# Minibinder replacements against dihydroxyacetone kinase subunit L

The target was dihydroxyacetone kinase subunit L from Planctomycetia.

Target sequence: MAISLESFVNRFRKSFQLIRDNVETLTKLDAATGDGDHGVTMVRIVDKAEAAIETKGFGDFAALFKAMGMGAMSAGGGSAGPLMGQFFMGLANGIPADANEMDTAAVAKLMEAGYLGMFKFSKAEVGARTMMDALKPGVDALLAAAEAGKDLETALAEARDAAVAGAKATEQMLAKFGRARNLGDRVLGSADPGATSWSFIFTGLCE

Starting binder: MTEEEKKANKKLKELLERAMKKAKNGEDVTPELTEIVLRYRFMDENGKKISEEVEKLTDDLFKFVQ

Here is the predicted structure of the unmutated complex.
């Protein structure tokens, strides 16, 4: 089945609410290997992105995605704001020709555009213990489902499952980025908070 | 490389070096990261090339702060 771009953007509000509802979990994960502020940082990011939806509306999706990106970047918190901002701004490159009716392929291309926006600066591959360990598997699952001709809700559930599995896999990864690199095997046994945030984001995109 | 591209890359290099120094000191570099990303987008939109040196500095910075 198909979804309008407006309806799909409104699914991100569910993603944002899942982040808010899980701020304690994200904070605990970040405290294990960092300074314990990832949960609060992500709440600020998603609040700013949602405020852009409220003020811009859906009359111009390119302007909306740029505003969501600018909001996320302004939230602070080191690299998380800027990288999340690049994801949202990147969505503008994937706006479909018919925004009223997106099939699985159109949704996959939109999410891929967001991923590519973040990847341009992150450069993290799967295995490095970053947000990419959930985002990339989720996007890959969407692209594979589109190629297989799967319906949208099946594809989104598969993307969620891939993102959740990717986040869990970070429990067994050494950090290859950031200051956590200095912790060695102390990071093992707990999931990367950024990847966990993206598992929540993909969960919220499901019906 | 044009003179405009050289000037733009020089400005980016200065910003990247300042951001890395601040990041190594534990300072918040969100404003610098935001400006770097916006300058990259402006250069991409206008067909201006990012030098290899600037790309490496960008990769190093984001690897450090991520």
């Amino acid at each position: 089945m198909a979804i309008s771009l407006e309806s799909f953007v409104n699914r991100f509000r569910k993603s944002f609410q899942l982040i808010r509802d899980n701020v304690e979990t994200l904070t605990k994960l970040d405290a294990a290997t960092g300074d314990g502020d990832h949960g609060v940082t992500m709440v600020r990011i998603v609040d700013k992105a949602e405020a852009a939806i409220e003020t811009k509306g859906f009359g111009d999706f390119a302007a909306l995605f740029k505003a969501m990106g600018m909001g996320a970047m302004s939230a602070g918190g080191g690299s998380a704001g800027p990288l999340m901002g690049q994801f949202f701004m990147g969505l503008a490159n994937g706006i479909p020709a018919d925004a009223n009716e997106m099939d699985t392929a159109a949704v996959a291309k939109l999410m891929e555009a967001g991923y590519l926006g973040m990847f341009k600066f992150s450069k993290a591959e799967v295995g490095a213990r970053t947000m990419m360990d959930a985002l990339k598997p989720g996007v890959d699952a969407l692209l594979a489902a589109a190629e297989a001709g799967k319906d949208l809700e099946t594809a989104l559930a598969e993307a969620r499952d891939a993102a959740v599995a990717g986040a869990k896999a970070t429990e067994q990864m050494l950090a290859k980025f950031g200051r956590a690199r200095n912790l060695g095997d102390r990071v093992l046994g707990s999931a990367d908070p950024g990847a966990t945030s993206w598992s929540f984001i993909f969960t919220g995109l499901c019906e | 490389m044009t003179e405009e591209e050289k000037k733009a890359n020089k400005k980016l290099k200065e910003l990247l070096e300042r951001a890395m120094k601040k990041a190594k000191n534990g300072e918040d570099v969100t404003p610098e990261l935001t400006e770097i990303v916006l300058r990259y987008r402006f250069m991409d939109e206008n067909g201006k090339k990012i030098s290899e040196e600037v790309e490496k500095l960008t990769d190093d910075l984001f690897k450090f702060v991520q």

All structures and binding effects described here were computed, not measured.

1. The binder replacements L33->Q and D44->M, both in helix 2, were predicted to be very harmful. In the starting design, L33 had packed against the target's S79 and P82, and D44 had formed a salt bridge with its K120. The mutant could not be placed reliably on the target. A polar amide in a packing site and the loss of a charge pair may each have contributed.

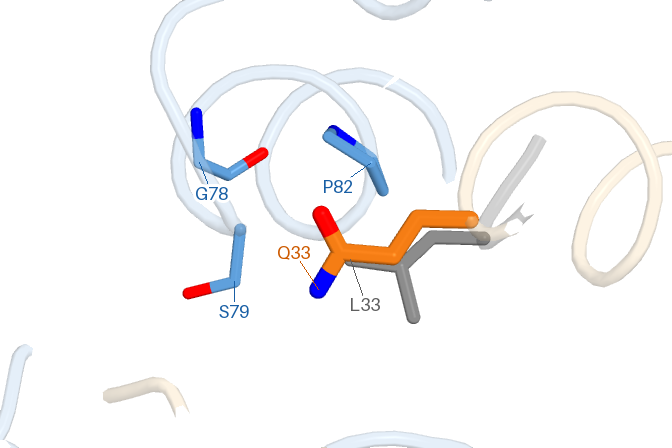
L33->Q near target G78, S79 and P82, with the old side chain in gray, the new one in orange and target residues in blue. Throughout, dashed lines are the polar contacts of just the one model drawn; the text follows the consensus of the predictions, so the two can differ.

2. With F62->L and F64->L in helix 3, predicted affinity fell sharply from that of the starting design. The binder's F62 had rested on target L83 and F121, whereas F64 only grazed G178, R179 and R181. No dependable bound structure emerged. Leucine is hydrophobic but lacks a broad, flat ring, which probably mattered more at the closely packed position 62.

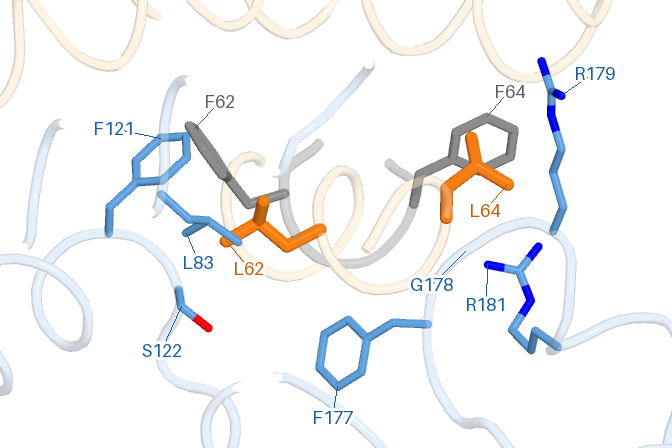
F62->L and F64->L, with target L83, F121, G178, R179 and R181.

3. L38->I with F64->L was computed to be unfavorable. In helix 2, L38 had touched target M70 and M73, but isoleucine, which branches closer to the backbone, kept only M70. Position 64 stayed at the fringe. New contacts, binder Y40 on target K120 and a salt bridge from binder E45 to target K66, did not compensate. Since this mutant stayed docked with F64->L, suspicion for mutant 2 shifted toward F62->L.

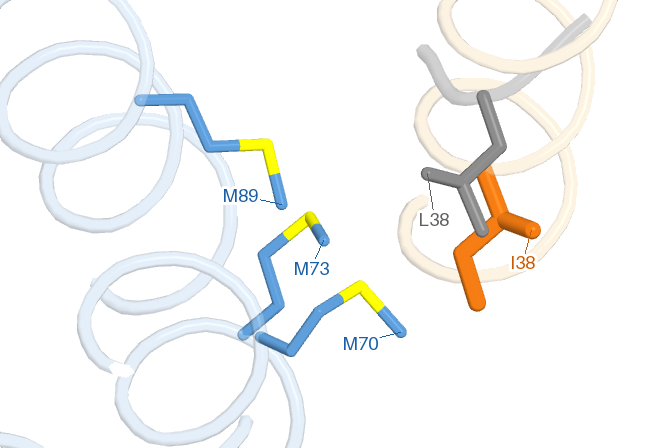
L38->I beside target M70, M73 and M89.

4. Predicted affinity dropped steeply with R41->N and F62->D, and the binding mode became uncertain. In helix 2, R41 had hydrogen-bonded to target Q86 and lain against M89, a reach that the short asparagine would struggle to match. Aspartate at 62 would bring a negative charge to the hydrophobic surface of target L83 and F121. Either could explain the result.

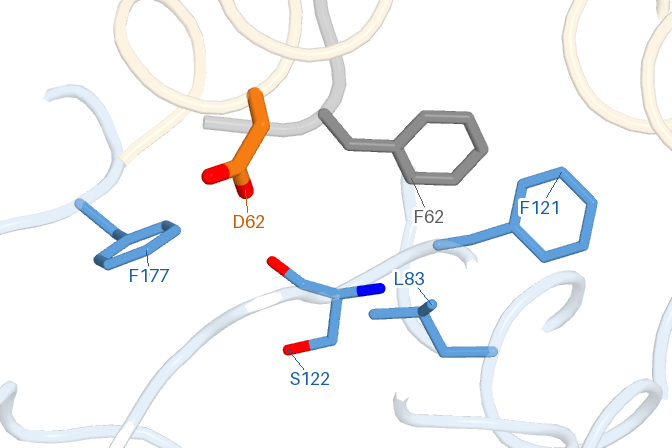
F62->D near target L83 and F121, with the mutant overlaid on the earlier design's pose.

5. The pair D28->S and F62->L was predicted to be strongly harmful. D28, in the loop before helix 2, had only brushed target G78, so it had little direct contact to lose. As in mutant 2, the model found no convincing placement, and the shared loss of the ring against target L83 and F121 seemed the likelier cause.

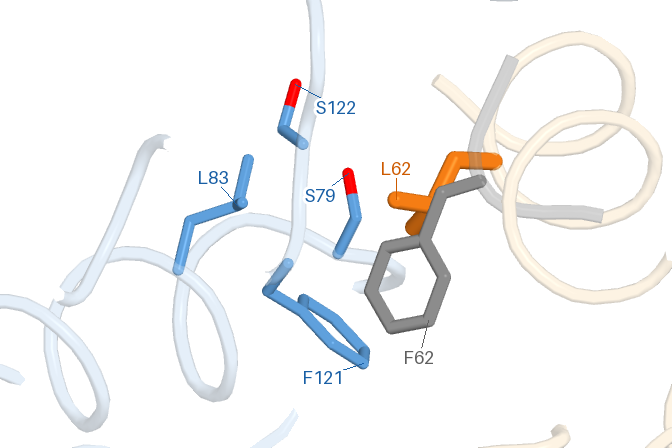
F62->L with target S79, L83, F121 and S122.

6. F62->T and Q66->D together were computed to be highly unfavorable, leaving no trustworthy complex. The binder's C-terminal Q66 had packed against target L83, S122 and F177 and made hydrogen bonds to S122, including its backbone. Aspartate is shorter and cannot donate hydrogen bonds through its side chain, while threonine offers far less surface than phenylalanine. Both replacements could have loosened this end of the binder.

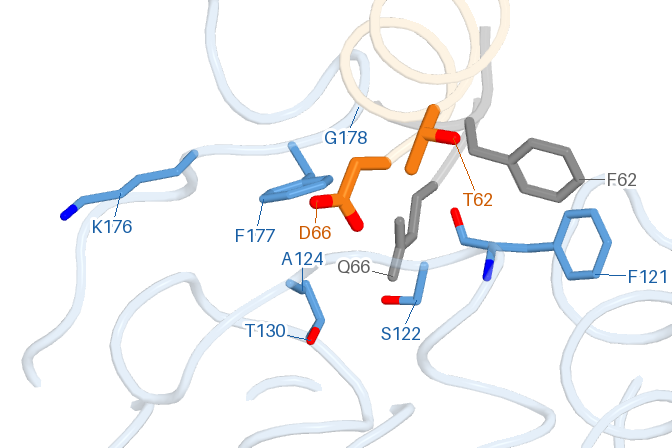
Q66->D and F62->T near target F121, S122, T130 and F177, with the mutant overlaid on the earlier design's pose.

7. For D44->H with F62->L, predicted affinity again fell a long way. Histidine, usually neutral, would not preserve the salt bridge to target K120, and the mutant had no well-defined position on the target. F62->L had now given this result with three different partners, which implicated it without isolating it. The starting design remained the best design so far.

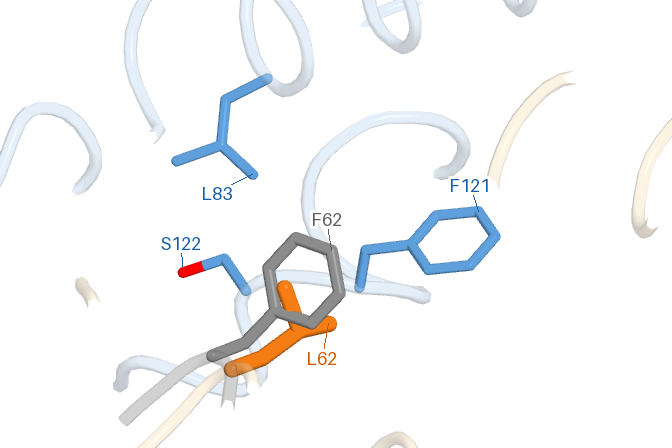
F62->L against target L83, F121 and S122.

8. With R41->Y and K63->R, predicted affinity rose. Tyrosine gave up the hydrogen bond to target Q86 but packed on K66 and M70 as well as M89, and its ring plausibly suited these long, flexible side chains. In helix 3, R63 kept the lysine's contact with target F177 and its backbone-to-backbone hydrogen bond with G178. The close approach to the like-charged target R181 disappeared, although arginine is also positive.

Elsewhere, binder L33, V37 and Y40 gained packing on target G78, P82 and K120, respectively, while T34 drew away from M73. Neither replacement could be credited alone, and both were carried forward in the best design so far.

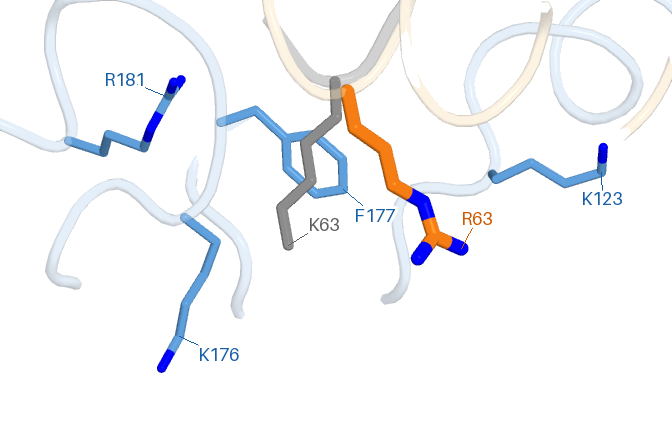
K63->R near target K123, F177 and R181.

9. T30->S and L33->A, early in helix 2, were predicted to be harmful relative to mutant 8. Serine packed on target G76 and G78 but lacked the threonine's hydrogen bond to the G78 backbone. Alanine touched P82 in place of the leucine's G78 and S79. Binder T34 regained target M73, but Y40 lost K120 and Y41 lost M70. The smaller side chains may have left too little bulk against the target's glycine-rich loop.

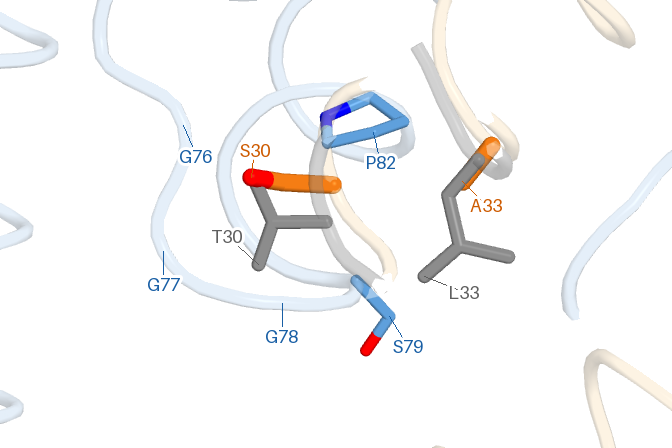
T30->S and L33->A along target G76, G77, G78, S79 and P82.

10. F62->M with R63->N was computed to be much less favorable than the best design so far. Methionine still met target L83 and F121, and asparagine kept both F177 and the backbone bond to G178, so the local contacts did not explain the drop. Farther away, binder L33, V37 and Y41 lost target G78, P82 and M70, respectively. A flexible chain in place of the rigid ring may have seated the binder less well.

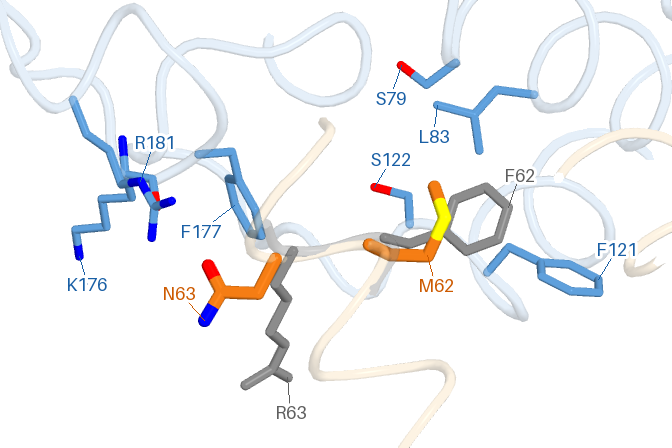
R63->N and F62->M, with target L83, F121, F177 and R181.

11. Predicted affinity fell with T34->L and D59->W. In helix 2, leucine packed on target M73, which the threonine had only skimmed. In helix 3, tryptophan still lay against target K123 but could not form the aspartate's salt bridge. Binder F62 gained target S79, while Q66 lost its bond to the S122 backbone. The lost polar interactions probably outweighed the added packing.

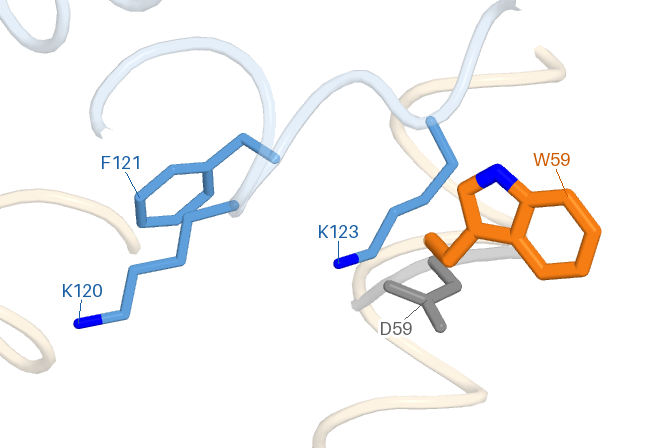
D59->W beside target K120, F121 and K123.

12. The helix 2 replacements V37->R and E45->N were predicted to be severely harmful, and no credible docked arrangement was found. V37 had sat among target M73, P82, Q86 and F121, a largely nonpolar site likely to suit a long, charged arginine poorly. Asparagine at 45 also removed the charge that had paired with target K66.

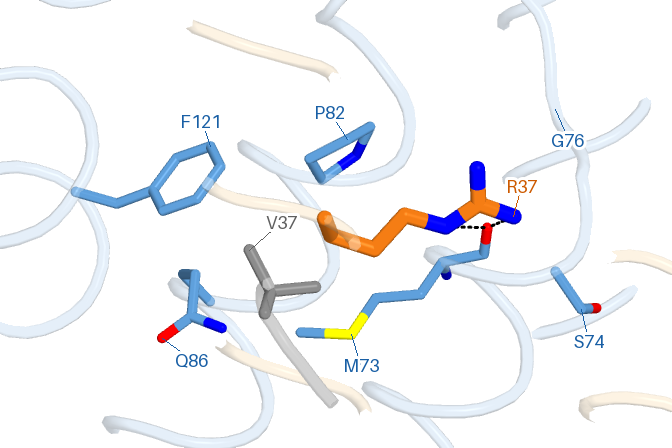
V37->R among target M73, P82, Q86 and F121.

13. F42->L with T58->W brought a large fall in predicted affinity. In helix 2, F42 had packed on target M70, whereas leucine made no lasting contact, and binder Y41 lost M70 too. In helix 3, tryptophan kept the threonine's packing on target F121 and added a hydrogen bond to its backbone. Binder T34 also gained target M73, D44 paired with K120, and the R63 backbone bonded to R181. Uncovering M70 or crowding F121 may have cost more than these additions returned.

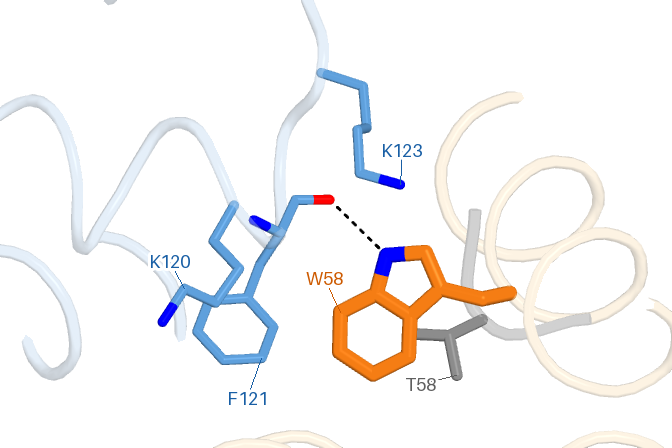
T58->W near target K120, F121 and K123.

14. Combining L33->A and L38->I was computed to be very unfavorable against mutant 8, still the best design so far. Alanine gave up the packing on target G78 and S79 and scarcely reached G78 or P82. Isoleucine again kept target M70 without M73. Binder Y41 lost M70, though F62 picked up S79. Together with mutants 3 and 9, this suggested that leucine fitted both sites better.

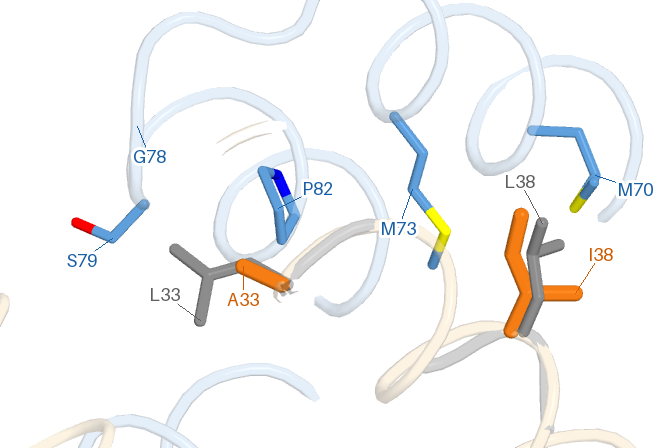
L33->A and L38->I, with target M70, M73, G78, S79 and P82.

15. T30->S with V37->I was predicted to be helpful, and both were kept. Isoleucine retained the valine's contacts with target M73, P82, Q86 and F121, and its extra carbon may have filled that site more fully. Serine packed on target G76 and G78 and, unlike in mutant 9, kept the hydrogen bond to the G78 backbone, so its behavior appeared to depend on its neighbors.

Binder D28 gained a hydrogen bond to the same backbone, T34 returned to target M73, and Y41 hydrogen-bonded to Q86. The contacts of binder L33 with target G78, Y40 with K120 and Y41 with K66 were lost. The share of each replacement in the gain remained unresolved.

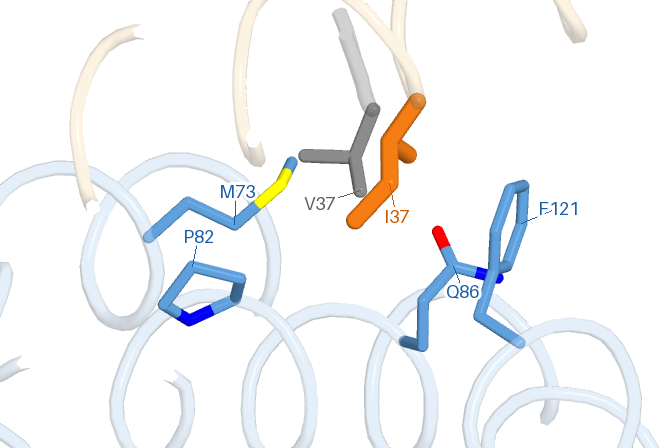
V37->I among target M73, P82, Q86 and F121.

Mutant 15 was the best design overall, carrying T30->S, V37->I, R41->Y and K63->R. Its interface was modelled with confidence, and its predicted affinity was far above that of the starting design.

Final binder: MTEEEKKANKKLKELLERAMKKAKNGEDVSPELTEIILRYYFMDENGKKISEEVEKLTDDLFRFVQ

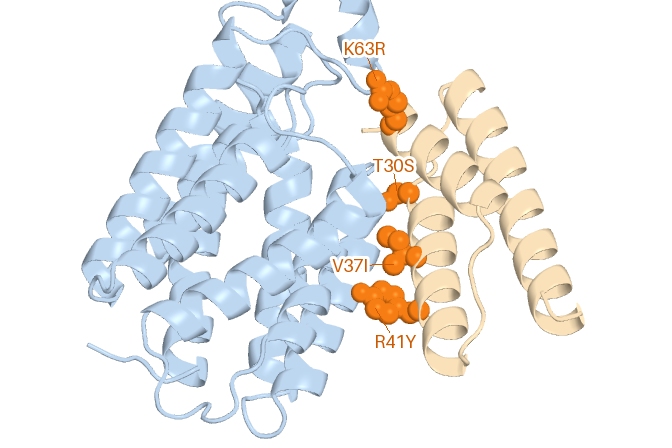
The whole final complex, with the target in pale blue, the binder in pale orange and side chains that differ from the start as orange spheres.

The predictions favored a hydrophobic center on the binder: phenylalanine at 62 against target L83 and F121, a compact branched side chain at 37 among M73, P82 and F121, and leucines at 33 and 38 on S79/P82 and M70, respectively. Binder Y40 and T58 also covered target F121, and tyrosine at 41 combined packing on M89 with a hydrogen bond to Q86.

Around this center, they favored a small hydroxyl side chain at binder position 30 for the target's G78 backbone, an acid at 59 for K123, arginine at 63 along F177, and glutamine at 66 for S122. Since replacements always came in pairs, these preferences were inferences. The changes to avoid, by the same predictions, were removing the ring at 62 or 42, putting charge at 37, placing a small or polar residue at 33 or isoleucine at 38, and introducing tryptophan at 58 or 59.